# Changing an antibody Fv against a Halovivax HalOD1 domain

The target is a HalOD1 output domain-containing protein from Halovivax.

Target sequence: MTTPTPSTNSHRRDLTMAITDAVADATDSEPLELTPLYEAIDPDALGALFAGRESTGKEITFTYEGRRVTVTDKSQVIVGKEQSV

Starting Fv, numbered sequentially along each chain: VH: QVQLVQSGAEVKKTGSSVKVSCKASGYTDDFYAMHWVRQAPGQALEWMGHFYIEGDVPKYNDKFKGRVTLTVDRSMSTAYMELSSLRSEDTAMYYCKTTEGGFDYWGQGTMVTVSS VL: DIVMTQSPDSLAVSLGERATINCKSSQSIPVSLNNNALLTWYQQKPGQPPKLLIYWYDILASGVPDRFSGSGSGTDFTLTISSLQAEDVAVYYCQNSYSPPKTFGQGTKVEIK

Modelled complex:
């Protein structure tokens, strides 16, 4: 199957779902019960991970729903414990 | 091609309001966030705020003290910036901008001239 | 608010010579534990909207010539044009692009000497 080259907006939507799903799972919540992700991280910062076709080598770490969340330029989402620093 | 096309120049009196439109075309998806930036003649760029489409939430530069209202009509792919209680120092070029696919897209600008 | 301060305000450089523009943020622009900044550089020519040059302080935007480069750490960032061309005459702005208010520097005008 042909995989389309995703736009910045497409990457942002896929990543938003991945983040909210991962955090909802970690907190035993439903994704819609979480605060909106844009309150924890500016949407432009997420989009900047994918603003070109090449790897940026950047990652973003922020706090969301009391958890440390790291997102890489390969769309990996790592959810830590709030006390895990 | 991705384009942002803004409404035409405006001449306004102090105390009135102006509403500038920004129509997006050529996107593969709806735009995600629309930013508004202004520039008075010979001056630096000034960020006014942005509107995040998915959340239907604006964020503003507090400098404007609630005089700016940002909205989006998704059915028309059009963003709006309204600036109220106009002052002569609001005379500026007003730009919309957004990002897609590693490119930063800017509208052509809308000159707003405010006189007494 | 994070204040972005550029230096110099204007710069005259001979064709083919290096131009260097500095941008200092009043505080770190936090993006990650390694303090990578979402600091953006724009070019603006007379009568035109700004054009993206660099994002993430050191990554060239698509279609930008490789004579442009960004560098920096902490609160100090630099835009370099390795060999100035006539089409590079413009005003250059840095911006805090991470979090509102997404403030701009005051601009640096680059001219041919």
């Amino acid at each position: 199957m042909t995989t389309p080259t995703p736009s910045t907006n497409s990457h942002r939507r896929d990543l938003t779902m991945a983040i909210t799903d991962a955090v909802a799972d970690a907190t035993d919540s439903e994704p819609l019960e979480l605060t909106p992700l844009y309150e924890a991280i500016d949407p432009d910062a997420l989009g900047a991970l994918f603003a070109g076709r090449e790897s940026t080598g950047k990652e973003i770490t922020f706090t969301y729903e009391g958890r440390r969340v790291t997102v890489t330029d390969k769309s990996q989402v790592i959810v830590g414990k709030e006390q895990s620093v | 091609q991705v384009q942002l096309v803004q409404s035409g120049a405006e001449v306004k009196k102090t105390g009135s309001s102006v509403k500038v439109s920004c129509k997006a075309s050529g996107y593969t998806d709806d735009f995600y966030a629309m930013h508004w930036v202004r520039q008075a003649p010979g001056q630096a760029l000034e960020w006014m705020g942005h509107f995040y489409i998915e959340g239907d939430v604006p964020k503003y530069n507090d400098k404007f003290k609630g005089r700016v209202t940002l909205t989006v009509d998704r059915s028309m792919s059009t963003a709006y910036m309204e600036l109220s209680s106009l002052r002569s120092e609001d005379t500026a070029m007003y730009y919309c901008k957004t990002t897609e696919g590693g490119f930063d897209y800017w509208g052509q600008g809308t000159m707003v001239t405010v006189s007494s | 608010d994070i204040v972005m301060t550029q230096s110099p305000d204007s710069l005259a450089v001979s064709l083919g010579e290096r131009a260097t523009i500095n941008c200092k943020s009043s505080q770190s622009i936090p993006v990650s534990l390694n303090n990578n900044a979402l600091l953006t550089w724009y070019q603006q020519k007379p009568g035109q909207p700004p054009k993206l040059l660099i994002y993430w302080y050191d990554i060239l935007a698509s279609g930008v010539p490789d004579r442009f480069s960004g560098s920096g750490s902490g609160t100090d960032f630099t835009l370099t044009i390795s060999s100035l061309q006539a089409e590079d005459v413009a005003v250059y702005y840095c911006q805090n692009s991470y979090s509102p208010p997404k403030t701009f520097g005051q601009g640096t005008k680059v001219e041919i000497k």

All structures and binding effects here, however plausible, are computed predictions rather than measurements.

## H:E100→K, H:G102→P and L:L38→F

I'd call this mutant a heavy loser for predicted binding. H: and L: mark the antibody's heavy and light chains; target residues have no prefix. In the starting design, L:L38 in CDR-L1 rests against the helical A45 and A48, while H:E100 and H:G102 in CDR-H3 only graze T8 and A51.

The mutant has no reliable pose to inspect. A charge reversal, a stiffened loop or a bulky ring against the alanines could each be responsible. The start remains the working design.

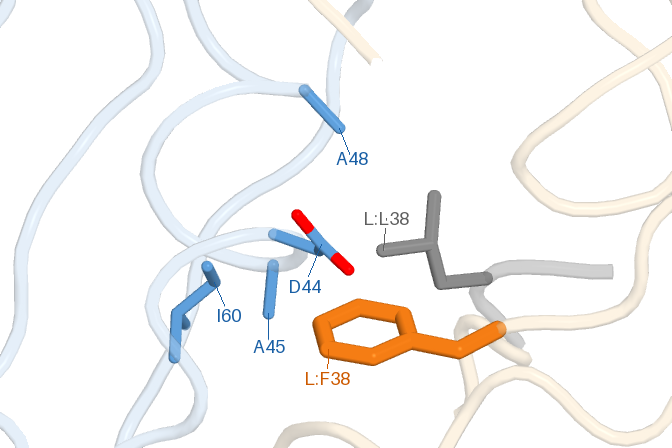
L:L38→F beside target D44, A45, A48 and I60, with the old side chain gray, the new one orange and target residues blue. These views use one predicted model apiece and draw its polar contacts as dashes; the text goes by what most predictions agree on, which may be fewer bonds.

## L:N36→D

For predicted binding to the target, L:N36→D is beneficial. The CDR-L1 asparagine already lies against K58, in a target loop. Aspartate keeps that packing and adds a salt bridge. The two side chains are nearly the same shape, so the gain probably comes from adding a complementary charge without disturbing the fit. This mutant becomes the working design.

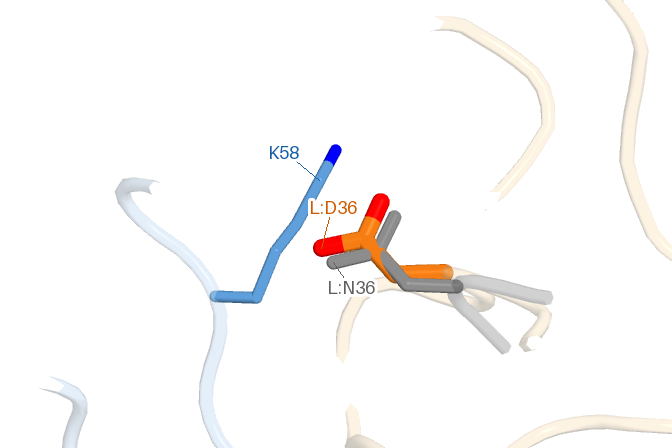
L:N36→D beside target K58.

## H:Y52→S, L:Y57→M and L:Y98→T

Introduced into the working design, these changes produce a predicted loss in binding. H:Y52 in CDR-H2 packs against Y38 and P43, which serine hardly reaches. In CDR-L3, threonine gives up L:Y98's packing on I41 and only brushes D42. Methionine loses L:Y57's faint contact with K58.

The pose shifts, and L:V31 loses a backbone hydrogen bond to T61. Removing rings that fill the interface may cost more than new contacts elsewhere repay, though no single change can be blamed.

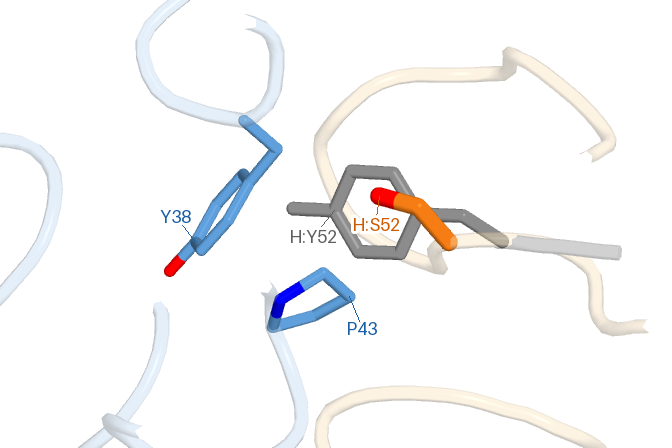
H:Y52→S beside target Y38 and P43.

## H:A33→E, L:L38→M and L:W56→D

This mutant should bind far less tightly than the working design, according to the prediction. Beforehand, L:W56 in CDR-L2 hydrogen-bonds to the backbone of A48 and covers A48, K58 and I60. L:L38 sits on A45 and A48, and H:A33 just reaches D44.

No dependable pose emerges. Plausibly, aspartate cannot replace tryptophan's broad nonpolar face, and glutamate at H:33 is repelled by D44.

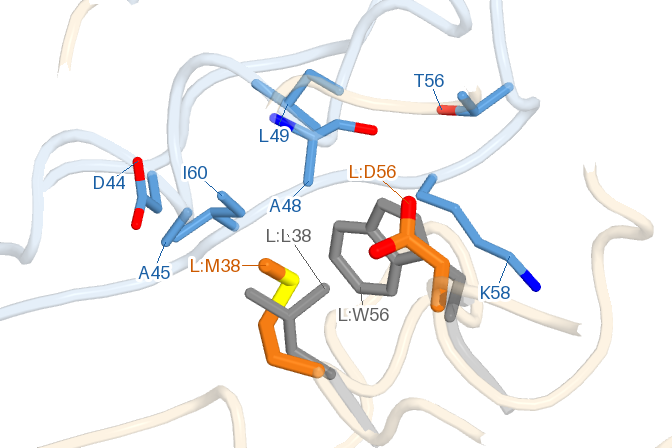
L:W56→D and L:L38→M, laid onto the earlier design's pose, near target A45, A48, K58 and I60.

## H:D30→H, H:G55→S and L:I59→T

I'd expect this trio to be a big loser for binding. Histidine keeps H:D30's backbone hydrogen bond to N9 and adds packing there, and serine at H:55 settles against Y38. But threonine gives up L:I59's packing on T56 and K58, and the salt bridge from H:D29 to R13 disappears.

Less nonpolar cover on the K58 loop and less negative charge near R13 may both hurt, although the contacts only partly explain so large a drop.

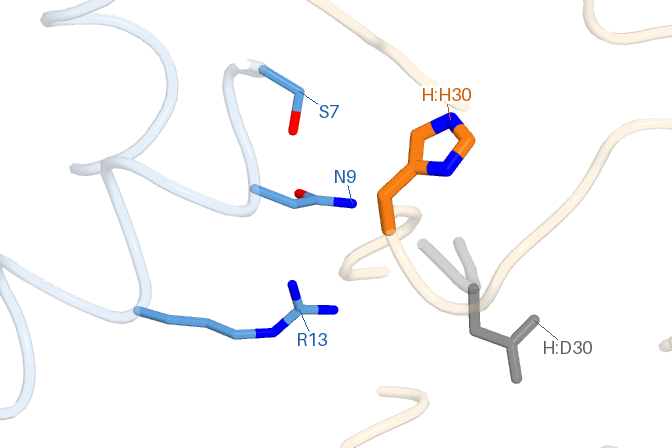
H:D30→H beside target S7, N9 and R13.

## H:G55→A

For binding to the target, H:G55→A is predicted to be neutral. The CDR-H2 glycine scarcely touches Y38, whereas alanine's methyl group packs against it. A salt bridge also appears between H:E54 and R13. These extra contacts bring no clear advantage, and the working design keeps its glycine.

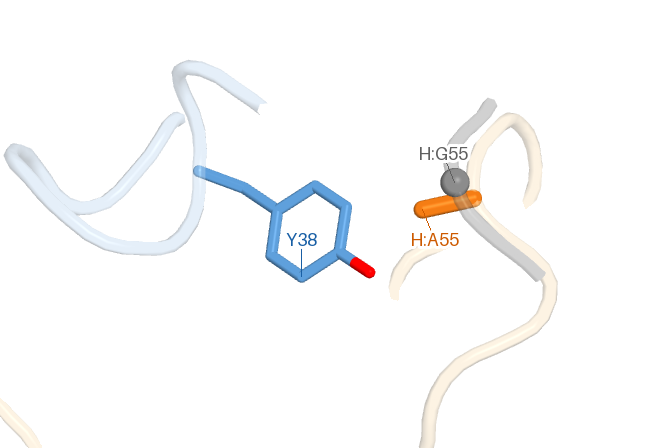
H:G55→A beside target Y38.

## H:Y52→T, L:L33→F and L:W56→Y

Added to the working design, these changes produce a large loss in computed binding. The original H:Y52 lies on Y38 and P43, L:W56 spans A48, K58 and I60, and L:L33 only skims R68.

The mutant cannot be placed on the target with confidence. Threonine removes one packing ring, while tyrosine alters the shape and hydrogen-bonding geometry of another. Disturbing both chains' footholds at once may be too much.

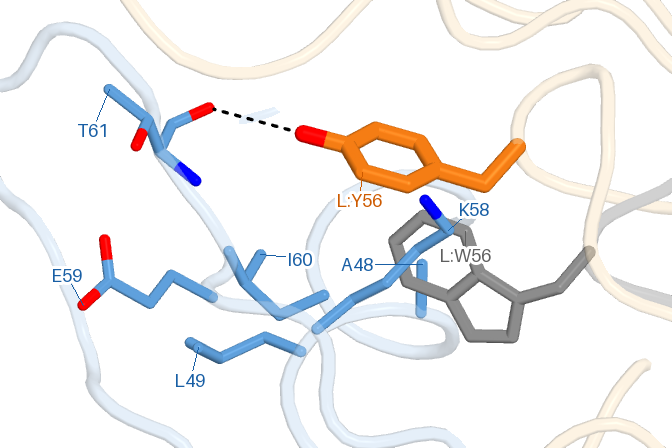
L:W56→Y near target A48, L49, K58 and I60.

## H:D30→E

The H:D30→E mutant is expected to bind about as well as the working design. Glutamate retains the negative charge in CDR-H1 but loses the backbone hydrogen bond to N9, leaving only a glancing contact. That bond seems dispensable, at least while the charge remains. The change is not kept.

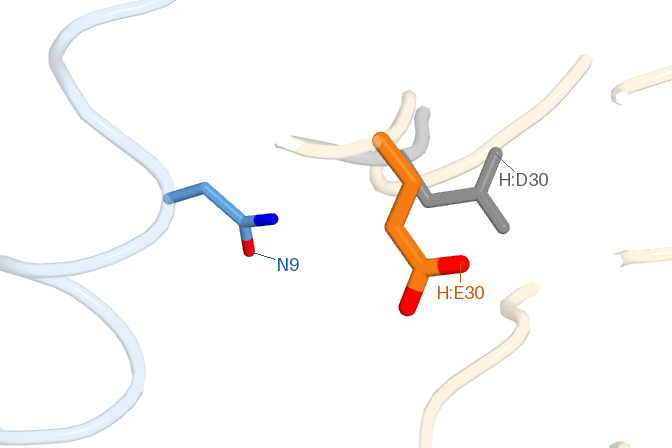
H:D30→E beside target N9.

## L:W56→V

I'd call L:W56→V a loser for modelled binding. Valine still packs against K58, but loses tryptophan's contacts with A48 and I60 and has no side-chain donor for the A48 backbone. L:L38 also comes away from A48.

New polar contacts from H:E54 to R13 and H:E100 to T8 do not compensate. This lone change suggests that the site needs a large side chain reaching from the target's helix to its strand.

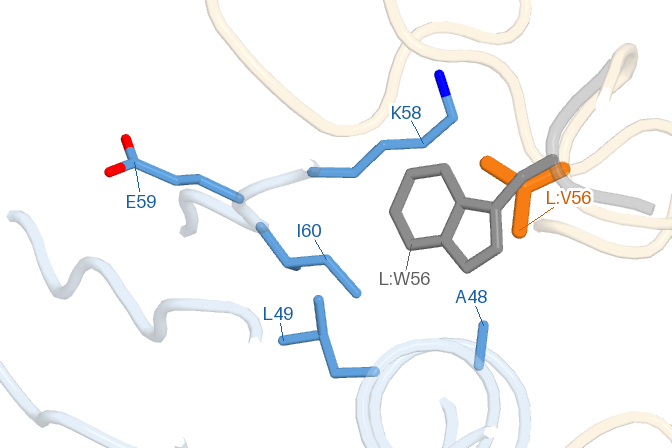
L:W56→V near target A48, L49, K58 and I60.

## H:Y52→F

For expected binding, H:Y52→F is neutral. Without the hydroxyl, the ring still packs on P43 but no longer on Y38. Elsewhere, H:Y32 loses its packing on N9 and R12, and L:W56 gains L49. Aromatic rings stack well against proline, and that may be the main job here. The working design retains tyrosine.

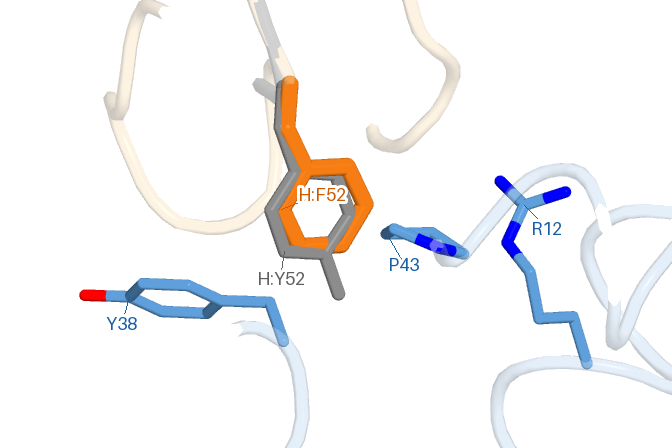
H:Y52→F near target R12, Y38 and P43.

## H:G55→N, L:D58→Y and L:I59→A

In the working design, these changes produce a predicted drop in binding. Asparagine at H:55 packs on Y38, but tyrosine breaks L:D58's salt bridge to K58, and alanine loses L:I59's contacts with T56 and K58.

The pose moves, L:D36 lets go of K58 too, and H:E54 replaces H:D29 as the partner of R13. Dismantling the acidic and nonpolar surroundings of K58 is the likeliest cause.

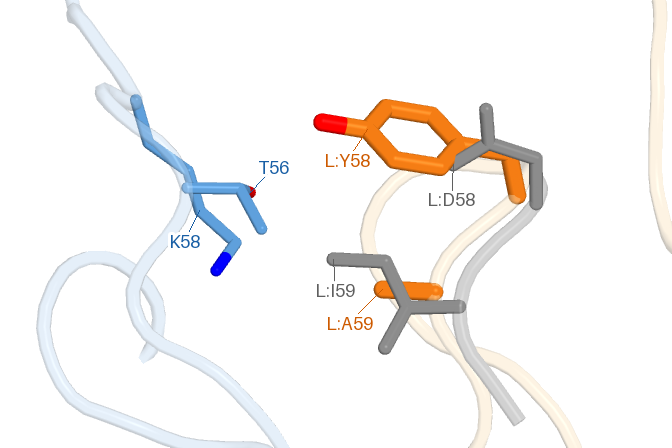
L:D58→Y and L:I59→A beside target T56 and K58.

## L:Y57→L

By prediction, the L:Y57→L mutant should bind less tightly than the working design. This CDR-L2 tyrosine only brushes K58, and leucine makes no lasting contact, so the direct contacts explain little.

However, neighboring L:W56 loses its hydrogen bond to A48 while gaining packing on L49. L:L38 also leaves A48, and H:D29 loses its salt bridge to R13. The tyrosine may help hold the loop in position.

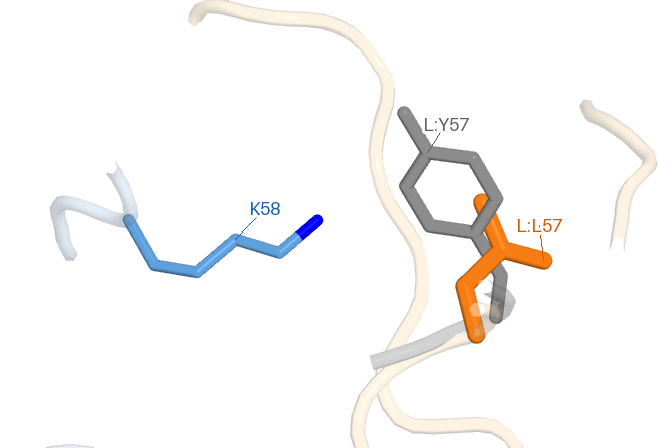
L:Y57→L beside target K58.

## H:F31→D, H:A33→Q and H:E100→D

I'd call this combination a predicted winner for binding. In CDR-H1, H:F31 and H:A33 hardly engage the target. Aspartate at H:31 now forms salt bridges with R12 and R13 and packs on N9 and R13. Glutamine at H:33 hydrogen-bonds to D42 and D44 and packs on P43 and D44. In CDR-H3, H:D100 turns a faint contact with T8 into a hydrogen bond.

H:Y32 loses its packing on N9 and R12, but the new chemistry looks well matched: an acid faces arginines, and a neutral donor faces aspartates. Credit cannot be divided among the changes, and all three enter the working design.

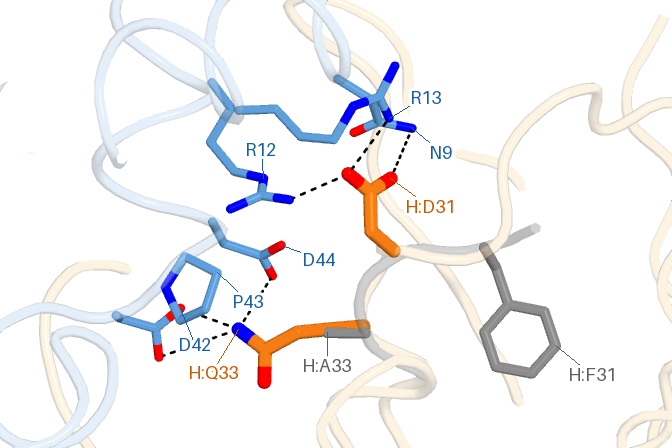
H:F31→D and H:A33→Q near target R12, R13, D42, P43 and D44, with the old binder laid onto the new pose.

## H:G55→A on the updated heavy chain

For computed binding, H:G55→A is beneficial this time. Glycine has no steady contact in this background, and alanine packs against Y38, while L:K102 loses its salt bridge to D44.

Alanine made the same contact when it was neutral, so that packing alone does not explain the gain. Its value may depend on the intervening heavy-chain changes. H:A55 joins the working design.

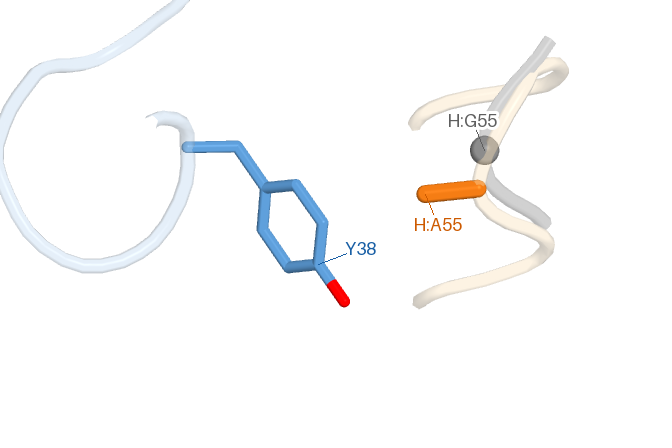
H:G55→A beside target Y38 in the updated background.

## H:Q33→R, H:F103→D and L:D58→F

Introduced into the working design, this set produces a steep predicted loss in binding, with no trustworthy pose. It removes H:Q33's hydrogen bonds to D42 and D44 and L:D58's salt bridge to K58.

Arginine might suit those aspartates in charge yet be too long for the space. H:F103 only grazes T5 and G52, but could support CDR-H3 from within. Any of the three might be responsible.

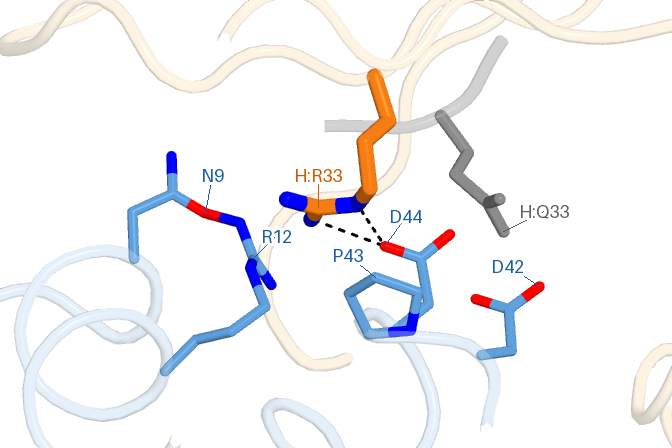
H:Q33→R near target R12, D42, P43 and D44.

## H:G102→A, L:P30→V and L:L33→K

This mutant should match the working design in predicted binding. Alanine loses H:G102's faint contact with A51, and neither residue at L:30 holds onto the target. At L:33, lysine swaps a light touch on T61 for one on E59, without forming a salt bridge.

L:D36 gains a hydrogen bond to the E59 backbone and L:W56 reaches L49, to no net effect. These peripheral positions seem to tolerate the changes, which are not kept.

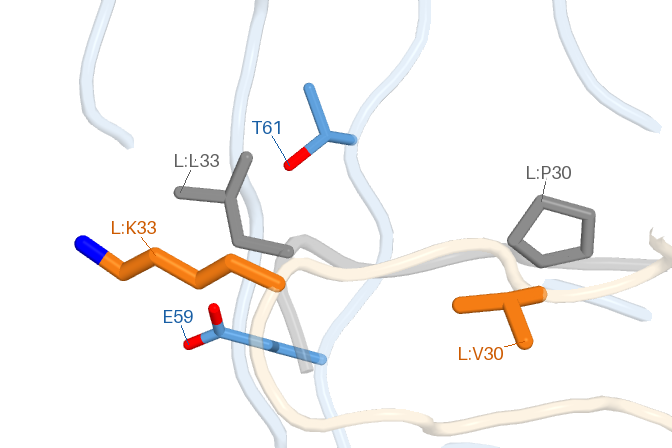
L:L33→K and L:P30→V near target E59 and T61.

## H:Y52→V

I'd expect H:Y52→V to be a loser for binding. Valine loses Y38 and scarcely reaches P43. H:Q33 also loses both hydrogen bonds to the aspartates, and H:E54 replaces H:D31 as the salt-bridge partner of R12.

Phenylalanine was tolerated here, whereas serine and threonine appeared only in mutants that fared worse. The pattern suggests that a ring is needed to cover P43, and perhaps to steady the neighboring polar contacts.

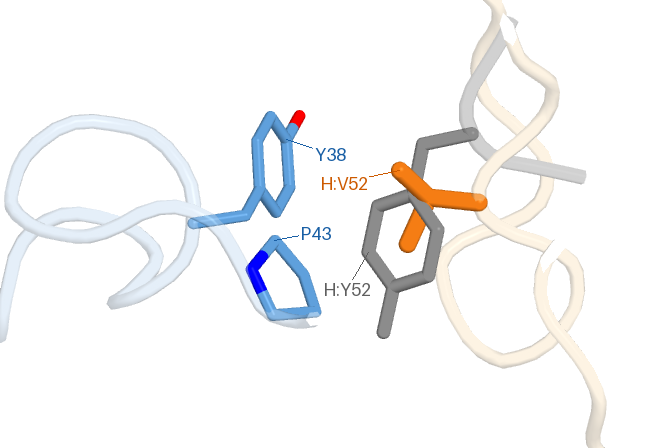
H:Y52→V beside target Y38 and P43.

## L:S32→T

For modelled binding, L:S32→T is neutral. Both serine and threonine at this CDR-L1 position pack against E59 on the target's strand, so the added methyl group appears to be accommodated without benefit. H:D100 loses its packing on T8. The working design keeps serine.

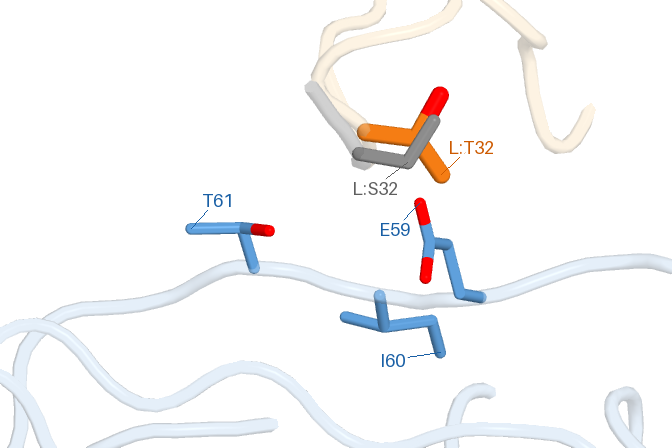
L:S32→T beside target E59, I60 and T61.

## The final design and what the target wants

The best design carries L:N36→D, H:F31→D, H:A33→Q, H:E100→D and H:G55→A. It is predicted to bind far better than the start, with moderate confidence in the modelled interface.

Final sequence: VH: QVQLVQSGAEVKKTGSSVKVSCKASGYTDDDYQMHWVRQAPGQALEWMGHFYIEADVPKYNDKFKGRVTLTVDRSMSTAYMELSSLRSEDTAMYYCKTTDGGFDYWGQGTMVTVSS VL: DIVMTQSPDSLAVSLGERATINCKSSQSIPVSLNNDALLTWYQQKPGQPPKLLIYWYDILASGVPDRFSGSGSGTDFTLTISSLQAEDVAVYYCQNSYSPPKTFGQGTKVEIK

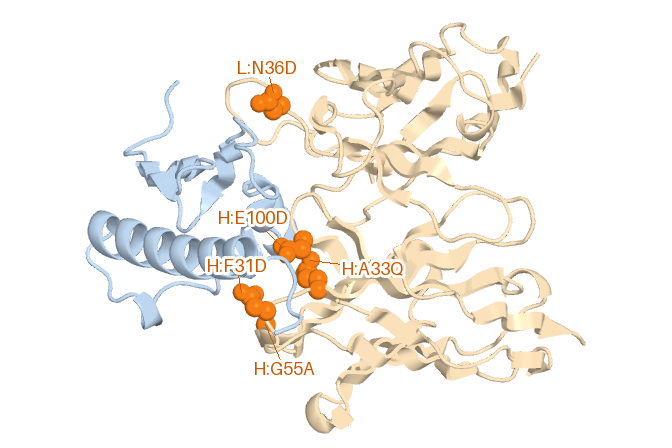
The whole final complex, with the target pale blue, the binder pale orange and side chains that differ from the start as orange spheres.

The predictions favor acids facing the target's basic residues: H:D29 and H:D31 at R13 and R12, and L:D36 and L:D58 around K58. Of these, only L:D36 was shown to help on its own. At the acidic D42 and D44, the favored design offers hydrogen bonds from H:Q33 and H:H35 and a positive charge from L:K102.

They also favor large rings at two positions: tryptophan at L:56 across A48, K58 and I60, and tyrosine or phenylalanine at H:52 against P43. L:Y57 seems worth keeping despite its slight contact, and alanine at H:55 can help, depending on the background. The nonpolar side chains of L:L38, L:I59 and L:Y98 complete the packing, though they were only changed in combinations.

The predictions argue against shrinking the rings at L:56 and H:52 or replacing L:Y57 with leucine. More tentatively, they discourage stripping acids and packing from around K58 or putting a long charged side chain at H:33.